# A nanobody against a DUF4258 domain, mutation by mutation

A single histidine, the only one in the target sequence, sits on a helix at the binding site, which also spans strands and an acidic loop. The target is a DUF4258 domain-containing protein from a Candidatus Pacearchaeota archaeon, and the binder is a nanobody. Nothing here is measured: structures and binding effects alike are computational predictions.

Target sequence: MKIILTQHVKEQMEERGISEDEIINTIKYPENTRKIDELYYAQKKTAQGTIEVVYEKQSYIKVITVYPL

Starting nanobody: QVQLQESGGGLVQAGGSLRLSCAASGRTFLIDAMGWFRQAPGKEREFVAAIDLRDGSTYDADSVKGRFAISRDNAKNTVYLQMNSLKPEDTAVYYCAASNIAYKLYKETRYHYWGQGTQVTVSS

The predicted pose of the binder on its target:
């Protein structure tokens, strides 16, 4: 299943110091995941702290936003 | 994490105007959107208006379209709800809300941070 990062998310990654690999790993190997409505909230510890990746799952995974906790 | 403080509520005659304010503090860099919801006695909380803080796009519920306008200050830490042509059915507690997610902002579940609410009463 393909993971799509929009230009907005790429800007957030740069601003927040979160790499594409960290996002992919959080989606594939989360330490915590919850679903509210159509959105998944996945969490994983990184070297810089815990991040949360919010995504929608369709025929592909659309990353909506990413932020540090 | 993020605190929201509403102000500007009160009693107003039908046909009148009122401006609500909501100031955000704390980890405000996480906020991508802010909005207003309202709850009348005995009813479920309903969406009123929202603003995407990334690009300034605004969204209004049909029931207030043309009468209410959401806006923000240049610092993006304060949003306003200008309420014109007020009707008795606008009587409610108005809640400011903020979201880390600027996506389908009419959904209440997008909003993680909520103010305490401010009462608006419209008399006939």
């Amino acid at each position: 299943m393909k993971i799509i990062l929009t230009q907005h998310v790429k800007e957030q990654m740069e601003e927040r110091g979160i790499s594409e690999d960290e996002i992919i790993n959080t989606i594939k190997y989360p330490e915590n995941t919850r679903k509210i409505d159509e959105l998944y909230y996945a969490q994983k510890k990184t070297a810089q702290g815990t991040i949360e990746v919010v995504y929608e799952k369709q025929s592909y995974i659309k990353v909506i936003t990413v932020y540090p906790l | 994490q993020v605190q929201l403080q509403e102000s500007g509520g009160g009693l107003v005659q039908a046909g009148g105007s009122l401006r609500l304010s909501c100031a955000a503090s704390g980890r405000t860099f996480l906020i991508d959107a802010m909005g207003w919801f309202r709850q009348a006695p005995g009813k479920e909380r309903e969406f009123v208006a929202a603003i995407d803080l990334r690009d300034g796009s605004t969204y209004d519920a049909d029931s207030v379209k043309g009468r209410f306008a959401i806006s923000r200050d240049n610092a993006k830490n304060t949003v306003y709800l200008q309420m014109n042509s007020l009707k008795p059915e606008d009587t409610a507690v108005y809640y400011c809300a903020a979201s880390n997610i600027a996506y389908k902002l009419y959904k209440e579940t997008r909003y993680h941070y909520w103010g305490q609410g401010t009462q608006v009463t419209v008399s006939s």

Numbering runs sequentially along each chain and follows no antibody scheme. Every mutation is in the nanobody, and each step is made from the running best and compared with it.

## Step 1: Asp32 to Tyr

Asp32, in CDR1, hydrogen-bonds to target Gln12. With tyrosine there, the modelled interaction gets weaker. The ring lies against target His8, Gln12 and Arg16 and hydrogen-bonds to Arg16, but the Gln12 bond is gone. A carboxylate may suit this polar helix better than added bulk.

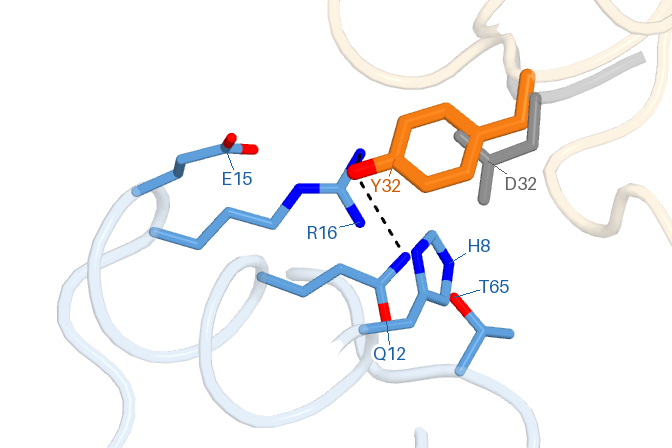
Asp32 to Tyr, with the old side chain in gray, the new one in orange, and target His8, Gln12 and Arg16 in blue. Dashes in these pictures mark polar contacts in a single prediction; the text follows the consensus of the predictions, so the two can differ.

## Step 2: Asn100 to Asp

Asn100, in CDR3, rests against target Tyr67. Aspartate makes a far poorer predicted binder, with no reliable placement on the target. The shape hardly changes, so the likely cost is a negative charge beside an aromatic ring.

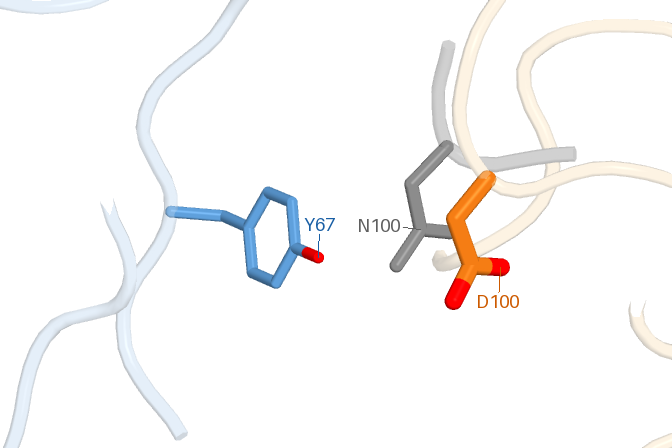
Asn100 to Asp, beside target Tyr67.

## Step 3: Phe29 to Asp, Ile101 to Pro, Lys107 to Arg, Thr109 to Ala

In CDR1, Phe29 makes a backbone hydrogen bond to target Arg16. In CDR3, Ile101 nestles among target Leu39, Tyr41, Val54 and Thr65, Lys107 grazes Asp37 and Glu38, and Thr109 contacts Ile36 and hydrogen-bonds to Asp37.

Predicted binding is greatly reduced, and the complex becomes uncertain. Proline could distort the loop and alanine lacks threonine's hydroxyl, but no mutation can be singled out.

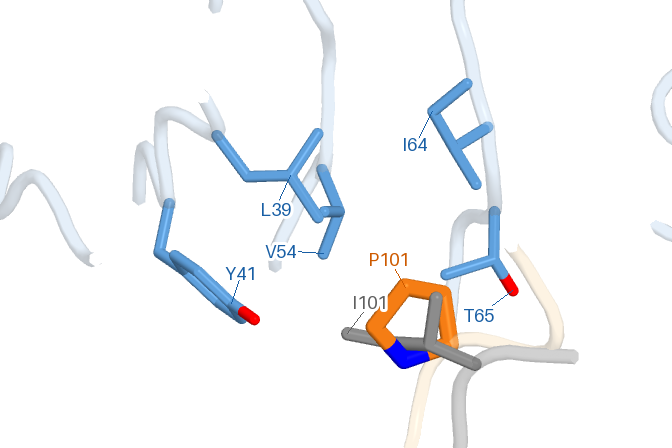
Ile101 to Pro, among target Leu39, Tyr41, Val54 and Thr65.

## Step 4: Tyr103 to Arg

Tyr103, in CDR3, lies against target Leu39, Glu56 and Ile64 and hydrogen-bonds to Glu56. The mutation is expected to hurt. Arginine forms a salt bridge with Glu56 and keeps Ile64, while the binder's Lys104 gains packing against target Glu38. The Leu39 contact disappears, however, suggesting that the ring's hydrophobic coverage outweighs a new charge pair.

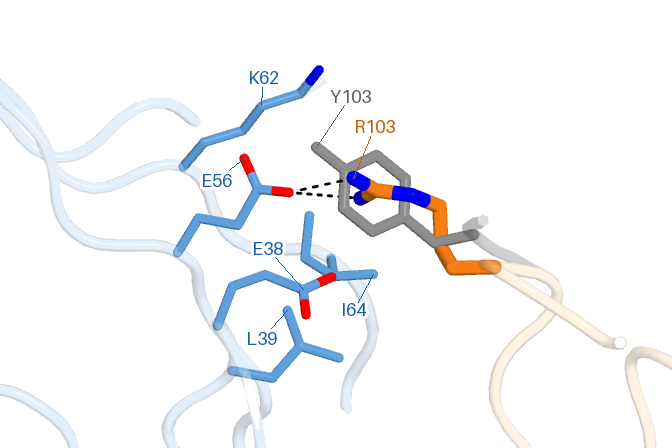
Tyr103 to Arg, with target Leu39, Glu56 and Ile64.

## Step 5: Arg27 to Glu, Leu30 to Phe, Asp32 to Glu, Arg110 to Pro

In CDR1, Arg27 brushes target Pro68 and Leu69, Leu30 leans on Pro68, and Asp32 bonds to Gln12. Arg110, in CDR3, forms salt bridges with target Asp37 and Glu38 and lies against Leu39.

This variant is much less likely to bind, by the model, which cannot place it convincingly. Losing Arg110's charge is a plausible cause, though the other mutations may contribute.

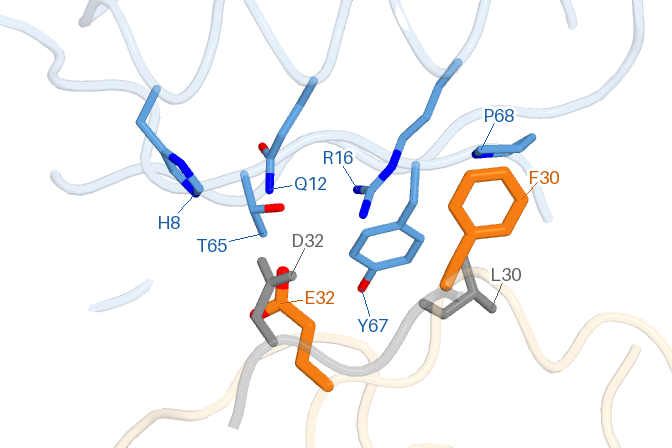
Asp32 to Glu and Leu30 to Phe, near target Gln12, Arg16 and Pro68.

## Step 6: Arg54 to Glu

Arg54, in CDR2, rests on target His8 and hydrogen-bonds to it. Glutamate reduces predicted binding. It only skims His8, so it probably lacks the reach or surface to cover the histidine ring.

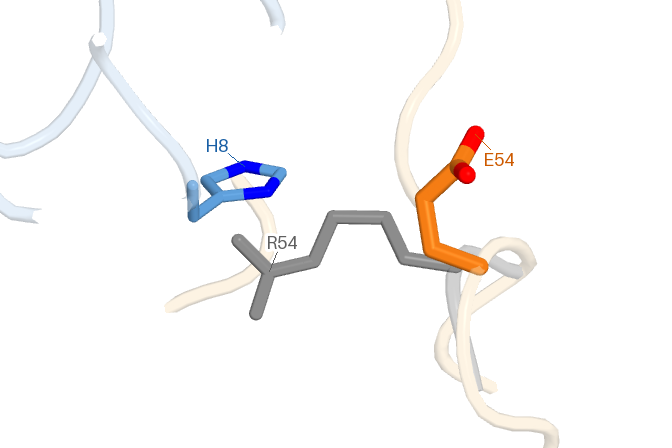
Arg54 to Glu, next to target His8.

## Step 7: Phe29 to Tyr, Arg54 to Lys

Phe29 holds target Arg16 through its backbone, and Arg54 engages His8. After both mutations, predicted binding is essentially unchanged. Tyr29 makes only glancing contact with Arg16, while Lys54 stays against His8 and forms a salt bridge with target Glu15. Gains and losses may cancel, and the starting design remains the running best.

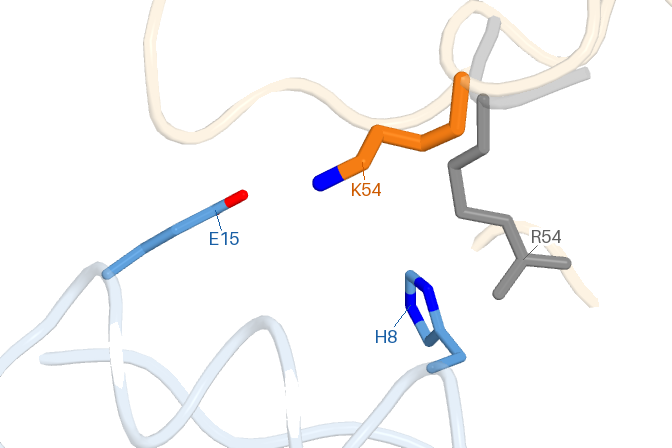
Arg54 to Lys, with target His8 and Glu15.

## Step 8: Lys104 to Arg

Lys104, in CDR3, forms a salt bridge with target Glu38. With arginine, the modelled interaction gets stronger, and the mutation is carried forward. Arg104 pairs with both Glu38 and Glu56, probably because its broad guanidinium group can span carboxylates that lysine's amine cannot.

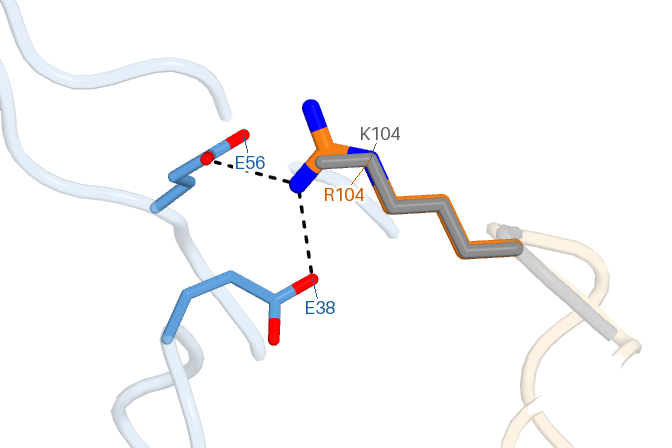
Lys104 to Arg, with target Glu38 and Glu56.

## Step 9: Arg54 to Thr, Arg110 to Trp

Arg54 contacts target His8, and Arg110 sits at the acidic loop and Leu39. The double mutant is a far poorer predicted binder, lacking any dependable docking position. Threonine may be too short for His8, and tryptophan cannot form salt bridges; either could be responsible.

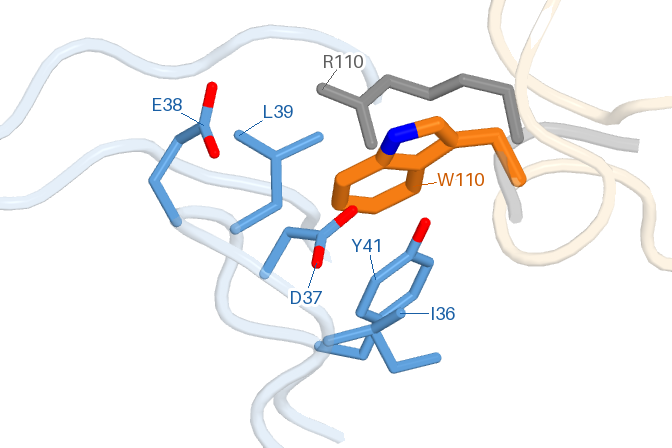
Arg110 to Trp, near target Asp37, Glu38 and Leu39.

## Step 10: Asp32 to His

In the running best, Asp32 hydrogen-bonds to target Gln12 and also forms a salt bridge with Arg16. Histidine is expected to hurt. It bonds to and rests against Gln12 but loses the salt bridge, which again suggests a preference for negative charge here.

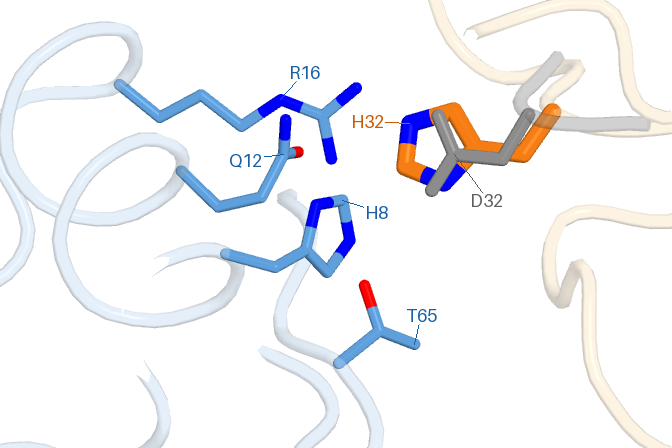
Asp32 to His, with target Gln12 and Arg16.

## Step 11: His112 to Gln

His112, in CDR3, has no persistent contact with the target. Predicted binding is improved by glutamine, which joins the running best. Gln112 has no lasting contact either, so the interface contacts do not explain the gain.

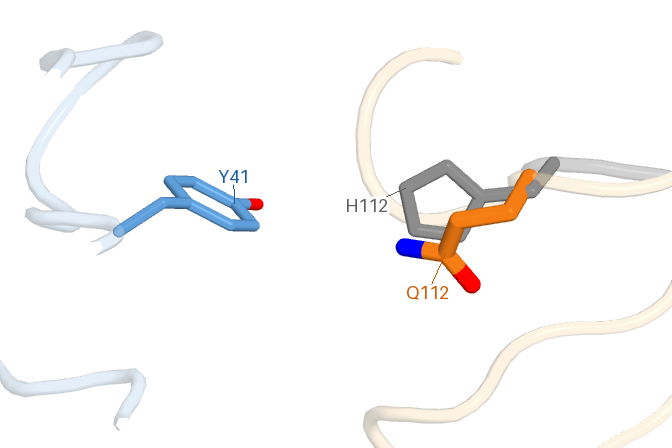
His112 to Gln, shown with target Tyr41.

## Step 12: Phe29 to Leu, Leu30 to Ser, Tyr103 to Trp, Arg104 to Gly

Phe29's backbone bonds to target Arg16, and Leu30 touches Pro68. Tyr103 covers target Leu39 and Ile64 and bonds to Glu56, while Arg104 bridges Glu38 and Glu56.

The modelled interaction gets much weaker, and no trustworthy complex emerges. Removing the groups that bond to Glu56 and Glu38 may be the cause, but the mutations are not tested separately.

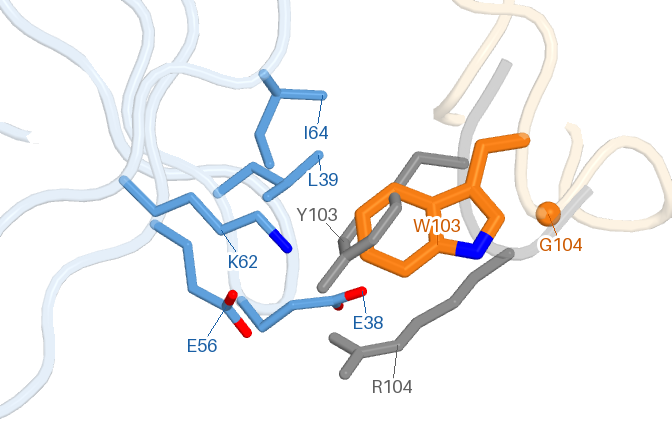
Tyr103 to Trp and Arg104 to Gly, with target Glu38, Leu39, Glu56 and Ile64.

## Step 13: Arg110 to Gln

Arg110 now pairs with target Glu38 and lies against Leu39. Glutamine leaves the nanobody far less likely to bind, by the model, and its position on the target is unresolved. This lone mutation isolates Arg110's importance: a shorter, neutral side chain apparently cannot hold the acidic loop. That loss could also account for steps 5 and 9.

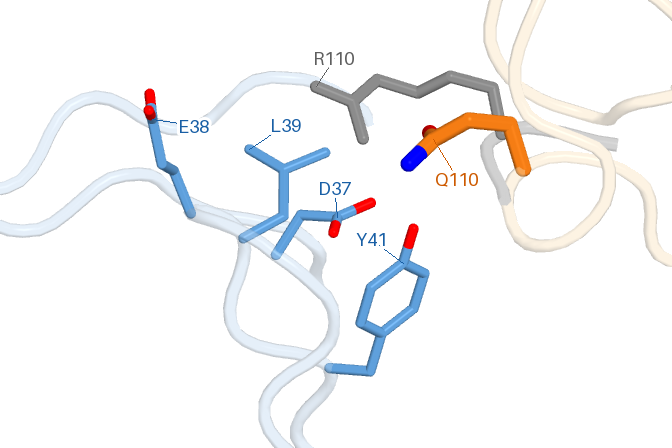
Arg110 to Gln, near target Asp37, Glu38 and Leu39.

## Step 14: Leu30 to Asp, Arg110 to Pro

Leu30 leans on target Pro68, and Arg110 engages Glu38 and Leu39. Predicted binding falls sharply, again without a credible arrangement of the two proteins. Since losing Arg110 may be enough, this says little about position 30.

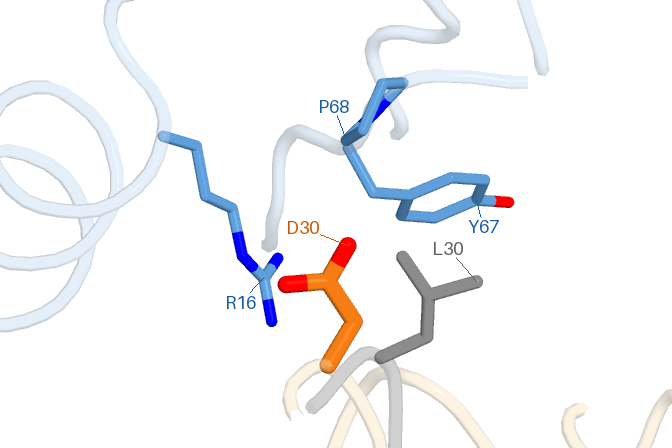
Leu30 to Asp, with the variant laid onto the earlier design's pose, near target Arg16, Tyr67 and Pro68.

## Step 15: Arg54 to Tyr, Asn100 to Leu

Arg54 bonds to and rests on target His8, and Asn100 touches Tyr67. The result is a better predicted binder, and both mutations are kept.

Tyr54 lies against target His8 and Glu11 and hydrogen-bonds to Glu11. Leu100 keeps the Tyr67 contact and adds a backbone hydrogen bond to target Thr65. A ring plausibly suits the histidine, and leucine suits Tyr67 in a way aspartate does not, but the credit cannot be divided.

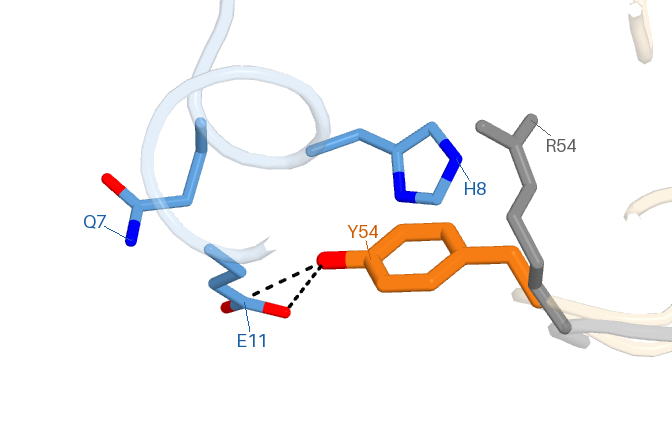
Arg54 to Tyr, with target His8 and Glu11.

## Step 16: Asp32 to Asn, Tyr54 to Arg

Asp32 now hydrogen-bonds to target His8 and Gln12, while Tyr54 engages His8 and Glu11. Together these mutations are expected to hurt. Asn32 only brushes target Gln12, Arg16 and Thr65, and Arg54 keeps His8 but not Glu11. The binder's Leu100 also loses its backbone bond to Thr65. Either mutation could drive this apparent loosening.

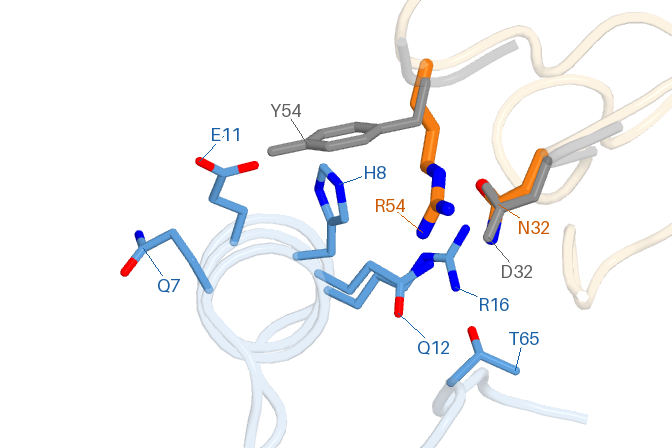
Asp32 to Asn and Tyr54 to Arg, with target His8, Glu11, Gln12 and Arg16.

## Step 17: Phe29 to Asp, Ile31 to Val, Asp32 to Glu, Glu108 to Gln

Phe29 by now only grazes target Arg16, and Asp32 bonds to His8 and Gln12. Ile31 in CDR1 and Glu108 in CDR3 make no lasting target contact.

The modelled interaction gets stronger, and all four mutations are carried forward. Glu32 keeps the hydrogen bonds and adds a salt bridge with Arg16, perhaps through its extra reach. Asp29 still just grazes Arg16, and Val31 and Gln108 stay clear. Glu32 is the likeliest contributor, though it is not isolated. Both it and Asp29 appear earlier in much poorer predicted binders, a reminder that a group's outcome need not apply to each member.

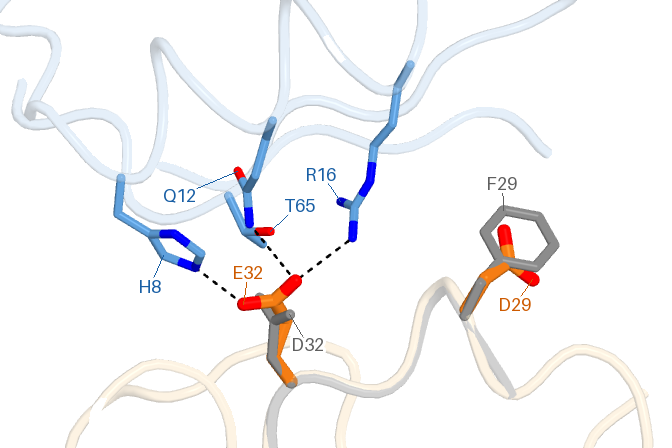
Asp32 to Glu and Phe29 to Asp, with target His8, Gln12 and Arg16.

## The overall best design

The step 17 design is a far better predicted binder than the start, with a confidently modelled interface. It carries Asp29, Val31, Glu32, Tyr54, Leu100, Arg104, Gln108 and Gln112.

Final nanobody: QVQLQESGGGLVQAGGSLRLSCAASGRTDLVEAMGWFRQAPGKEREFVAAIDLYDGSTYDADSVKGRFAISRDNAKNTVYLQMNSLKPEDTAVYYCAASLIAYRLYKQTRYQYWGQGTQVTVSS

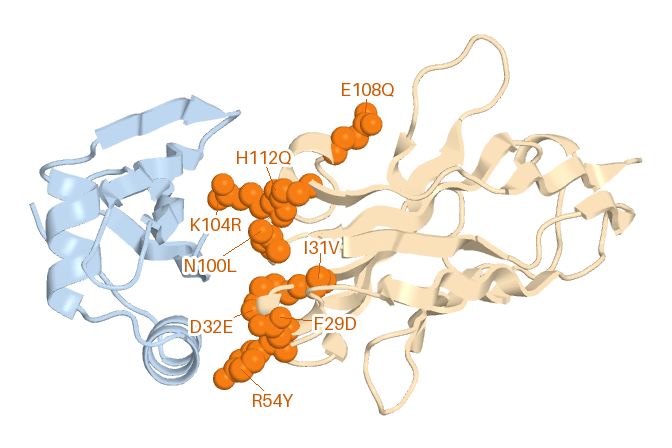
The whole final complex, with the target in pale blue, the binder in pale orange, and side chains that differ from the start as orange spheres.

## What this target wants from a binder

The predictions favor positive charge at the target's acidic residues. Binder Arg110 pairs with Asp37 and Glu38, and every variant lacking it fares far worse. At binder position 104, arginine is preferred to lysine and reaches both Glu38 and Glu56.

On the strands, the predictions favor hydrophobic coverage. Binder Ile101 sits against target Tyr41, Val54 and Thr65, Leu100 against Tyr67, and Tyr103 against Leu39 and Ile64, with a hydrogen bond to Glu56. Thr109 links target Ile36 and Asp37, although neither it nor Ile101 is tested alone.

At the helix, the favored design has a carboxylate at binder position 32 for target His8, Gln12 and Arg16, and a large side chain at 54, where tyrosine covers His8 and bonds to Glu11. Binder Leu30 rests against Arg16.

The predictions argue against tyrosine or histidine at 32, glutamate at 54, aspartate at 100, arginine at 103, and giving up the arginine at 110.